# Tuning a nanobody against a nucleotidyltransferase domain

The starting design is a 115-residue nanobody that finds no dependable predicted position on its target, a nucleotidyltransferase domain-containing protein from Thermodesulfobacteriota. Every structure and every verdict on binding here is computed, not measured.

Target sequence: MGLPEDLRRQLEAYFAEKEGVRRVILFGSRATSQATCRSDVDLLIVIDEKLPYLERLEKFCDLLLKFPTFEWDLLVWTEEELSKGKDRPFMREILKEGQVIYEREEKS

Starting nanobody: QVQLQESGGGLVQAGGSLRLSCAASGSIVSKAQSTWYRQAPGKQREWVATMFRRGYTDYASSVEGRFTLSRDNAKNTVYLQMNSLKPEDTAVYYCNLMRRFIHYWGQGTQVTVSS

Backbone model:
């Protein structure tokens, strides 16, 4: 399985505390169950607001502090950017094979 | 200590091409997320393109279709091929490598596109 269950729950809590995160999609070898314990964790993070790209990455730099045994590869897009790019082969692969590990509740 | 050296900048006519190189002093390129940024005078630094460690690439909409990232892991070098250059592409271009959220920066290379 792509992520240990304990890590998955911790990531869910982590992203729930981050302002402006809509959903997080695991992709790559961990999504396809080909991962070892040393494989990268590849994440597509979908955010609400357009920010300068370096600022987007900085929002998540504490992943290394909280989860120091993992390697992280981050793609951070807005919903609008995702919608515009969803038909490109790279994005279609992520959306087809990816696993949603966090999604913000809209309302109850 | 990783050091980066950008090269390949210069003066080019609109519509022309340049290839930027980012050479790393250590064996890091295959293990790092690679990003090009650019900064025009009086403007904020702008994201241009990223290559993820596994080789996926993503581009700013302003350069999509004109710029192409590639890398040569044996030479520890990342490349930015810039085609169909416009005066708006005039900027200092910076290479960034990121591994474990530690960023390594080059000093930048000037690209000037004349009309």
């Amino acid at each position: 399985m792509g992520l240990p269950e304990d890590l998955r729950r911790q990531l869910e809590a982590y992203f729930a505390e981050k302002e402006g995160v809509r959903r997080v999609i695991l992709f790559g070898s961990r999504a396809t169950s080909q991962a070892t314990c040393r494989s990268d964790v590849d994440l597509l993070i979908v955010i609400d607001e357009k920010l300068p790209y370096l600022e987007r990455l900085e929002k998540f730099c504490d992943l290394l502090l909280k989860f120091p045994t993992f390697e992280w590869d981050l793609l951070v897009w807005t919903e609008e950017e995702l919608s515009k790019g969803k038909d490109r082969p790279f994005m279609r692969e992520i959306l087809k094979e990816g696993q949603v590990i966090y999604e913000r509740e809209e309302k109850s | 200590q990783v050091q980066l050296q950008e090269s390949g900048g210069g003066l080019v006519q609109a519509g022309g091409s340049l290839r930027l190189s980012c050479a790393a002093s250590g064996s890091i390129v295959s293990k790092a997320q690679s990003t090009w940024y650019r900064q025009a005078p009086g403007k904020q630094r702008e994201w241009v393109a990223t290559m993820f460690r596994r080789g996926y690439t993503d581009y700013a909409s302003s350069v999509e279709g004109r710029f192409t990232l590639s890398r040569d892991n044996a030479k520890n070098t990342v490349y930015l091929q810039m085609n169909s250059l416009k005066p708006e592409d005039t900027a200092v271009y910076y290479c960034n490598l990121m591994r474990r959220f530690i960023h390594y920066w080059g000093q930048g290379t000037q690209v000037t596109v004349s009309s």

Residues are numbered sequentially along each chain, not by an antibody scheme. Each variant adds one nanobody mutation to the incumbent, the best design so far.

## 1. T57I

The binder's T57 lies in CDR2, the second binding loop, and has no assignable contacts. Is T57I a predicted upgrade over the starting design?

No, it is a sideways move, and T57 stays. The nanobody still has no reliable placement, so contacts cannot explain the result.

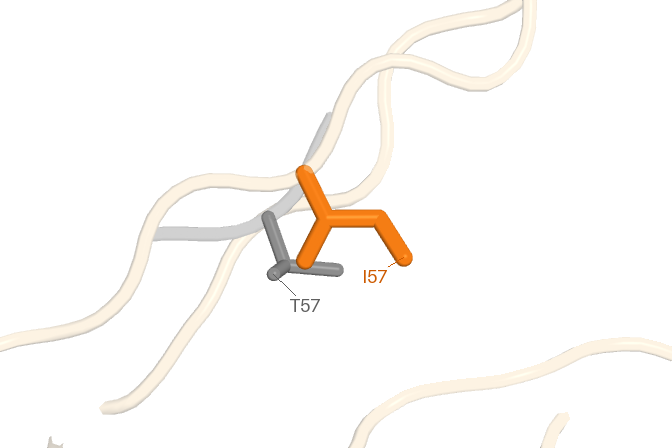
T57I is shown with the old side chain gray and the new one orange, and no target residue, otherwise blue, is near enough to draw. Dashes in these pictures mark polar contacts in a single prediction; the description keeps to bonds found in a majority of the models.

## 2. F52I

F52, also in the binder's CDR2, likewise has no known partners. With F52I, would the binder be expected to hold the target more firmly?

Yes, more firmly, and this variant becomes the incumbent. A credible pose appears, with I52 against the target's F27, D73 and L75. Isoleucine probably fits this largely hydrophobic patch more easily than a broad, rigid ring does.

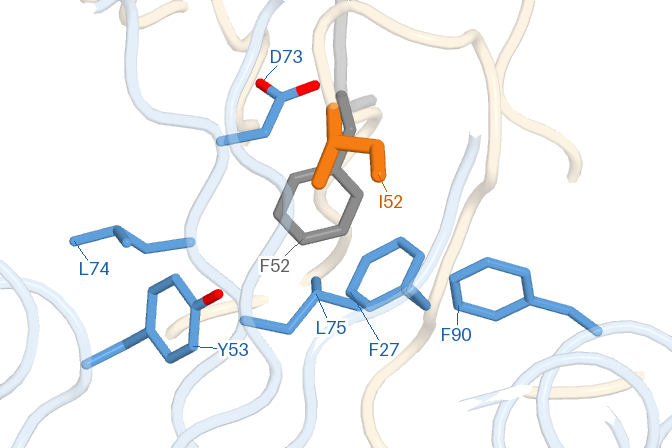
F52I is shown among the target's F27, D73, L75 and F90.

## 3. F101Y

The binder's F101, in CDR3, nestles among the target's F60, C61, L64, W72 and L74. Would the F101Y variant lose predicted grip?

Yes, its modelled grip loosens, so F101 stays. The complex can no longer be placed with confidence. Tyrosine adds only a hydroxyl, but burying that group costs its hydrogen bonds to water, and this greasy pocket probably offers no replacement.

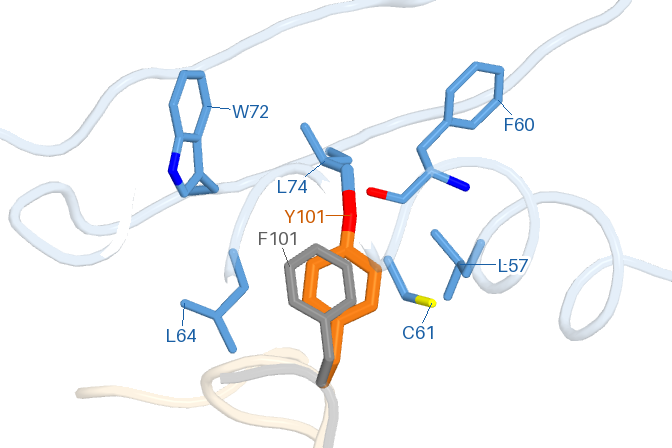
F101Y is shown with the target's F60, C61, L64, W72 and L74.

## 4. R54G

In CDR2, the binder's R54 touches the target's G28, forms a salt bridge with D42 and makes a backbone hydrogen bond to D73. Is R54G an upgrade in predicted binding?

No, it comes out about level, and the incumbent stands. G54 keeps the backbone bond, while the binder's R53 gains contact with the target's D40. Either the lost salt bridge contributes little or the neighboring arginine compensates.

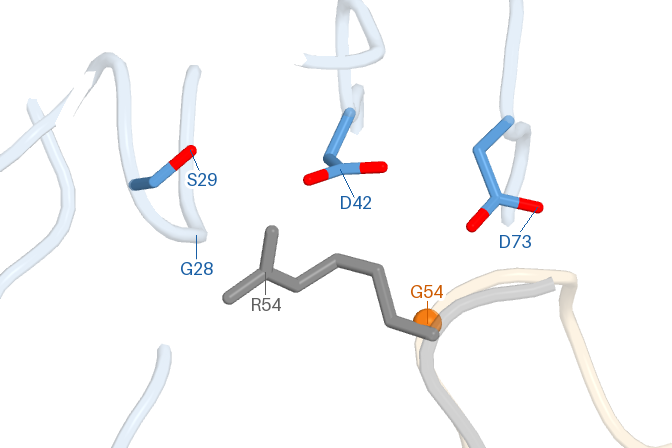
R54G appears beside the target's G28, S29, D42 and D73.

## 5. D58N

The binder's D58, in CDR2, rests against the target's W77, hydrogen-bonds to it and pairs with the charge of R88. Would D58N give a firmer predicted hold?

No, about as firm as before, so it is not kept. N58 still touches W77 but loses both polar links, and the binder's I52, R53 and R54 also give up contacts. Since so little changes overall, aspartate's charge seems to bring little net benefit.

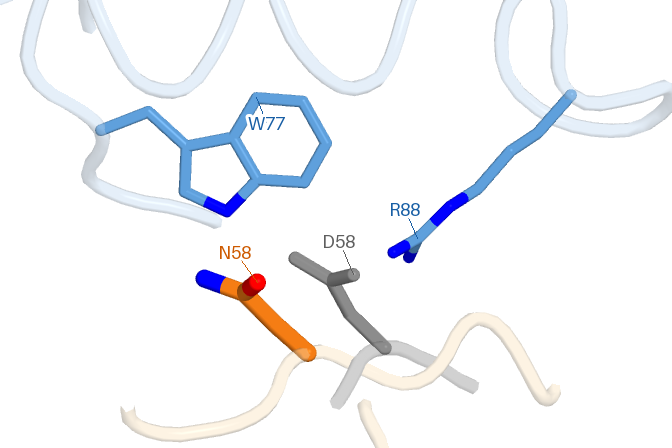
D58N is drawn with the target's W77 and R88.

## 6. Y56G

The binder's Y56, in CDR2, lies against the target's F27, F90 and E93 and hydrogen-bonds to E93. Would Y56G loosen the predicted grip?

No, the modelled grip tightens, making this the new incumbent. G56 only grazes the target's F90, but the binder's I52 now reaches that ring. The gain comes despite lost polar links from the binder's R53, R54 and D58 to the target's E71, D73 and W77, respectively. Glycine's small size or backbone freedom may let the loop settle better.

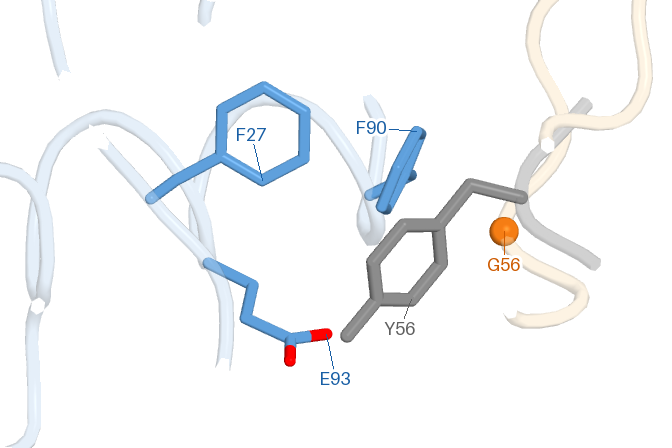
Y56G is shown near the target's F27, F90 and E93.

## 7. I52F

The binder's I52 now contacts the target's F27, D73, L75 and F90. Is I52F, which restores the original ring, a predicted upgrade with G56 present?

No, it is a large downgrade, and I52 stays. The pose becomes uncertain again. Isoleucine beats phenylalanine with either tyrosine or glycine at position 56, which suggests that this patch selects for shape as well as hydrophobicity.

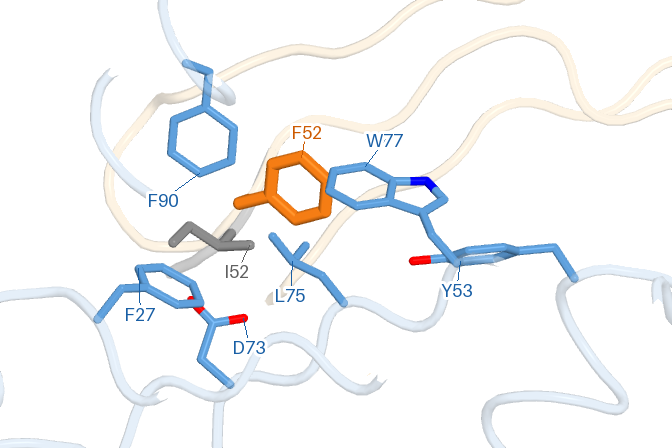
I52F appears among the target's F27, D73, L75, W77 and F90.

## 8. Q33D

In CDR1, the binder's Q33 hydrogen-bonds to the backbone of the target's L74. With Q33D, would the binder be expected to hold on more firmly?

No, far less firmly, and Q33 is retained. No trustworthy placement emerges. Aspartate is shorter and lacks glutamine's hydrogen-bond donor, so it probably cannot keep the link, and its charge may be unwelcome near the target's D73.

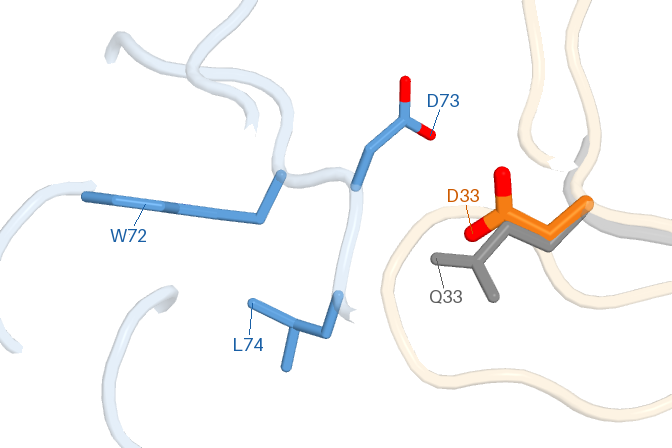
Q33D is laid onto the earlier design's pose beside the target's W72, D73 and L74.

## 9. G56V

The binder's G56 only brushes the target's F90. If the G56V variant were made, would it be predicted to lose grip?

Yes, the computed grip loosens, and glycine stays. V56 leans on F90, and the binder's R53 regains its salt bridge to the target's E71, but the binder's I52 loses touch with F90. A branched side chain may disturb the way the loop sits, outweighing the added contacts.

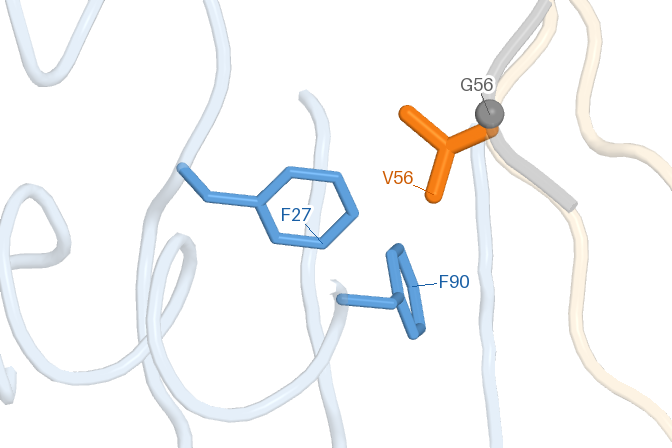
G56V is drawn with the target's F27 and F90.

## 10. H103I

The binder's H103, in CDR3, makes only glancing contact with L54 and L57 on a target helix. Is H103I an upgrade for predicted binding?

No, it is a steep downgrade, and H103 remains. The model loses confidence in where the nanobody sits. Histidine's sparse contacts do not explain so large a loss, although it might help to shape CDR3.

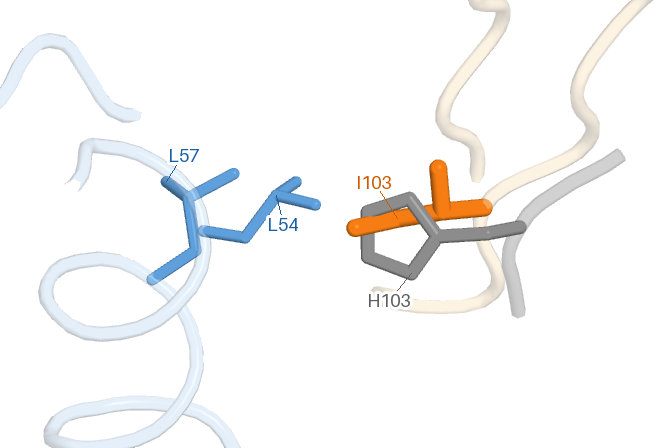
H103I is shown beside the target's L54 and L57.

## 11. G56R

G56R puts a long, positive side chain where the binder's glycine skims the target's F90. Would the predicted hold be firmer?

No, less firm, so the incumbent stands. R56 rests on F90 and forms a salt bridge with the target's E93. The binder's Y37 also reaches the target's Y53, and the binder's R100 hydrogen-bonds to the target's backbone at P68. These gains do not account for the decline, which may reflect the cost of giving up glycine's flexibility.

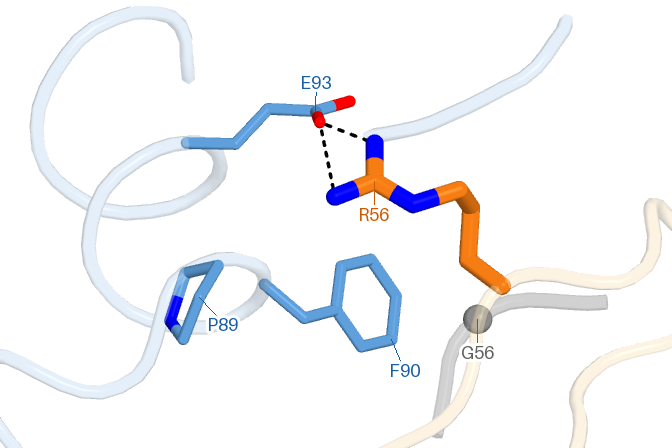
G56R appears with the target's P89, F90 and E93.

## 12. D58A

In the incumbent, D58 touches the target's W77 and forms a salt bridge with its R88. Would the D58A variant lose predicted grip?

No, its modelled grip tightens greatly, and it becomes the incumbent. A58 fits against the target's L75 and W77, while the binder's R54 gains a salt bridge to the target's E93. A methyl group probably suits this nonpolar surface better than a polar group that must shed water, which would also explain why asparagine brings no gain.

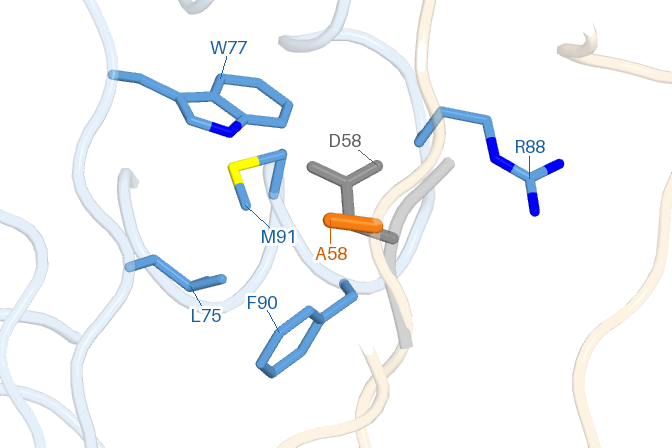
D58A is shown with the target's L75, W77 and R88.

## 13. G56L

With A58 in place, the binder's G56 still scarcely meets the target's F90. Is G56L a predicted upgrade over the incumbent?

No, it is a downgrade and is dropped. L56 contacts the target's F27 and F90, but the binder's I52 loses F90, as it does with valine. Even a hydrophobic side chain that matches these rings chemically seems to unsettle the loop.

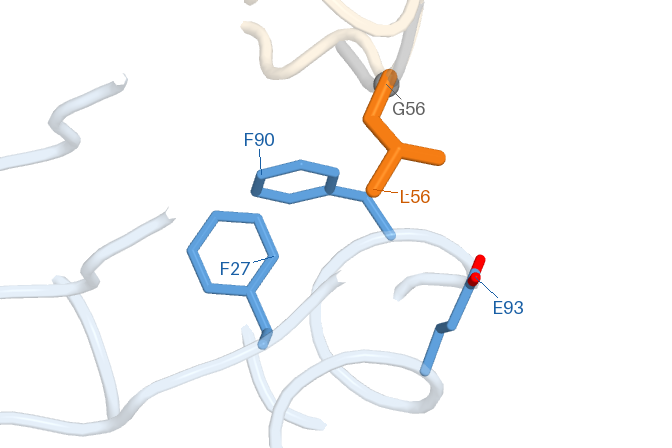
G56L is drawn near the target's F27, F90 and E93.

## 14. R53P

The binder's R53, in CDR2, forms a salt bridge with the target's D40, lies along E71 and D73, and hydrogen-bonds to D73 through its own backbone. Would R53P be expected to hold the target more firmly?

No, far less firmly, and R53 stays. The variant has no reliable pose. Proline removes the positive charge, lacks a backbone NH and restricts the loop's shape, and any of these could matter beside this acidic strip.

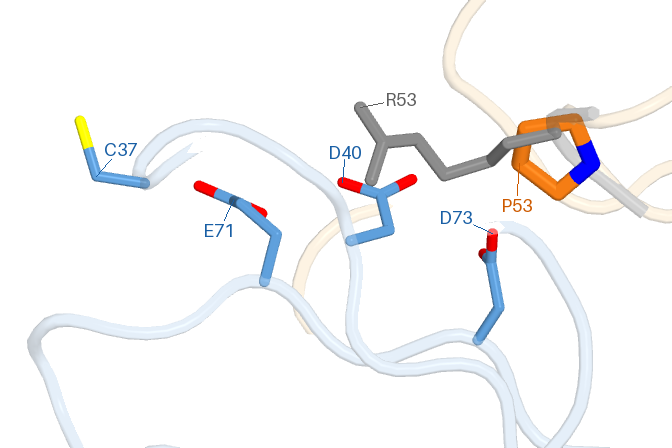
R53P appears beside the target's D40, E71 and D73.

## 15. T50D

At the start of CDR2, the binder's T50 sits against the target's L75. Would T50D cost the binder predicted grip?

Yes, the computed grip loosens sharply, so T50 is kept. D50 still touches L75 and adds a hydrogen bond to the target's Y53, while the binder's R53 gains a salt bridge to the target's D73. Burying a charge beside leucine probably costs more than those bonds return.

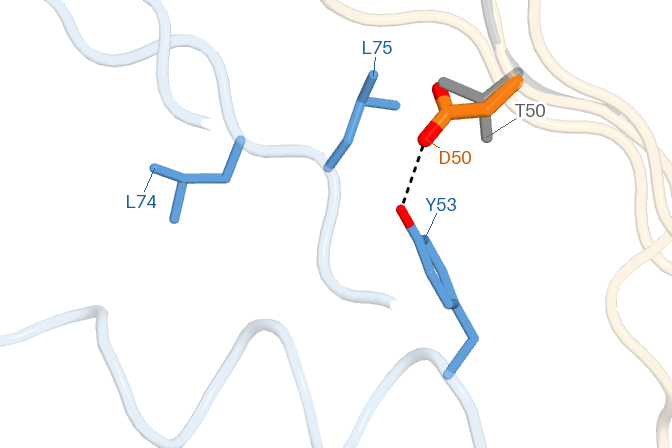
T50D is shown with the target's Y53, L74 and L75.

## 16. T57F

The binder's T57 makes only faint contact with the target's F90. Is T57F an upgrade in predicted binding?

No, it is a downgrade, and threonine remains. F57 has the same marginal contact with F90, so the larger ring finds no new packing. The contacts give no clear reason for the loss.

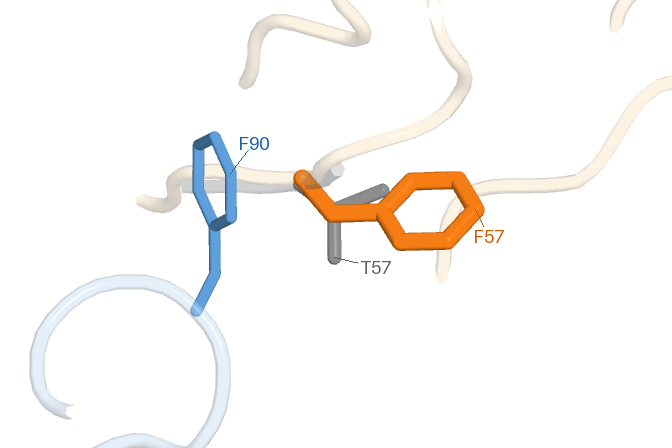
T57F is drawn next to the target's F90.

## 17. T50R

T50R brings a positive charge to the spot where the binder's threonine meets the target's L75. Would the binder be predicted to hold on more firmly?

No, far less firmly, and the incumbent stands. R50 presses against the target's Y53 and hydrogen-bonds to both that residue and the backbone of L74, while the binder's I52 loses the target's D73. With both charges faring badly, this site probably needs something small and neutral.

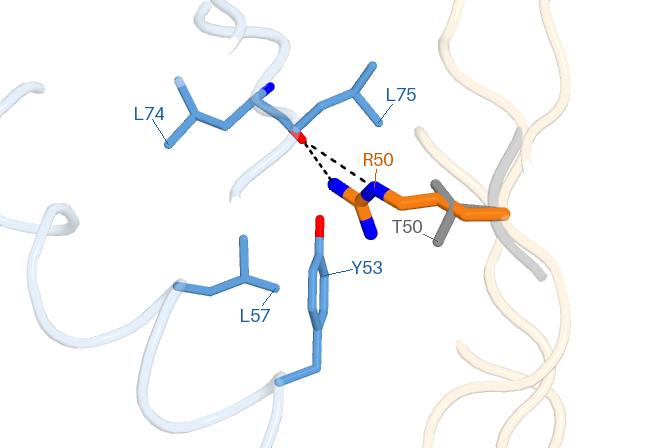
T50R appears among the target's Y53, L57, L74 and L75.

## 18. R53K

The binder's R53 faces the target's acidic D40, E71 and D73. If the R53K variant were made, would its predicted grip loosen?

No, the modelled grip stays about the same, and arginine is retained. K53 forms salt bridges with D40 and E71, keeps the packing and backbone bond to D73, and hydrogen-bonds to the target's backbone at W72. The binder's Q33 gains a hydrogen bond to D73, while its R99 loses a salt bridge to E71. Either long, positive side chain appears to serve.

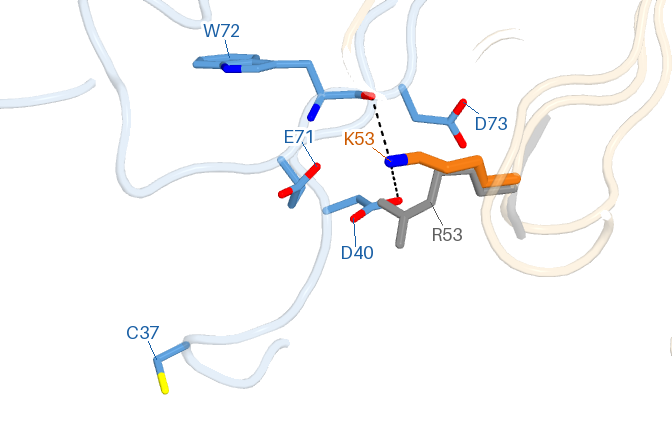
R53K is shown with the target's D40, E71, W72 and D73.

## 19. G56E

G56E places an acid where the binder's glycine lightly meets the target's F90. Is it a predicted upgrade over the incumbent?

No, it is a large downgrade, and G56 stays. E56 lies against F90 but brings its negative charge close to the target's E93. Repulsion probably adds to the penalty that every other side chain tried here pays.

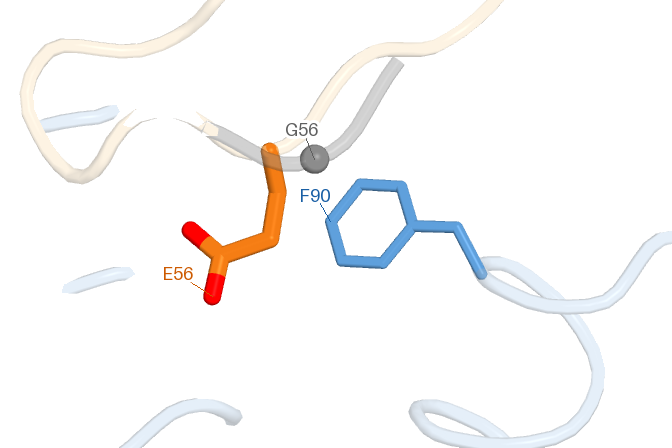
G56E is drawn beside the target's F90.

## The resulting design

The best design overall is variant 12, carrying F52I+Y56G+D58A. Its predicted binding is far better than that of the start, and its interface is modelled with moderate confidence.

Final nanobody: QVQLQESGGGLVQAGGSLRLSCAASGSIVSKAQSTWYRQAPGKQREWVATMIRRGGTAYASSVEGRFTLSRDNAKNTVYLQMNSLKPEDTAVYYCNLMRRFIHYWGQGTQVTVSS

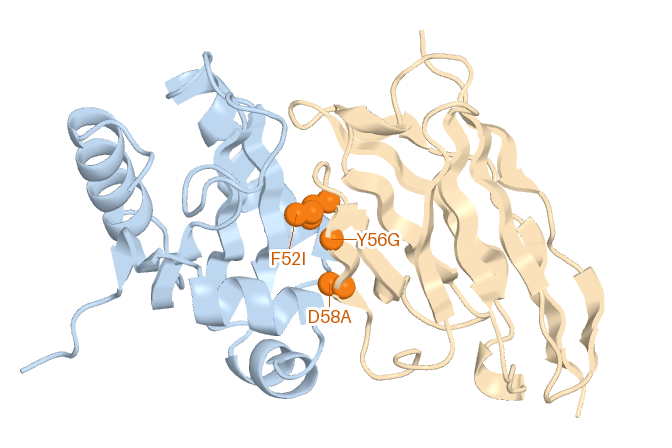
The whole complex is shown with the target pale blue, the binder pale orange and the side chains changed by F52I+Y56G+D58A as orange spheres.

## What this target wants from a binder

The predictions favor compact nonpolar side chains in CDR2 against the target's F27, L75, W77 and F90: isoleucine at binder position 52 and alanine at 58. Nearby, they prefer a small, neutral threonine at 50 and glycine at 56. In CDR3, phenylalanine at 101 fills the hydrophobic pocket formed by the target's F60, C61, L64, W72 and L74.

For polar contacts, they favor glutamine at 33, bonded to the target's backbone, and arginine or lysine at 53, facing the target's D40, E71 and D73. The binder's R99 and R100 also pair with E71, and its framework residues Y37, W47 and W105 cover the target's Y53, L54 and W77, although no variant tests these positions.

The predictions disfavor an aromatic ring at 52 or 57, a charge at 50, aspartate at 33, proline at 53, a hydroxyl on the ring at 101 and isoleucine in place of histidine at 103. At 56, every side chain tried trails glycine, with an especially large penalty for glutamate. On this target, a close fit with small residues often does more for predicted binding than an added salt bridge or hydrogen bond.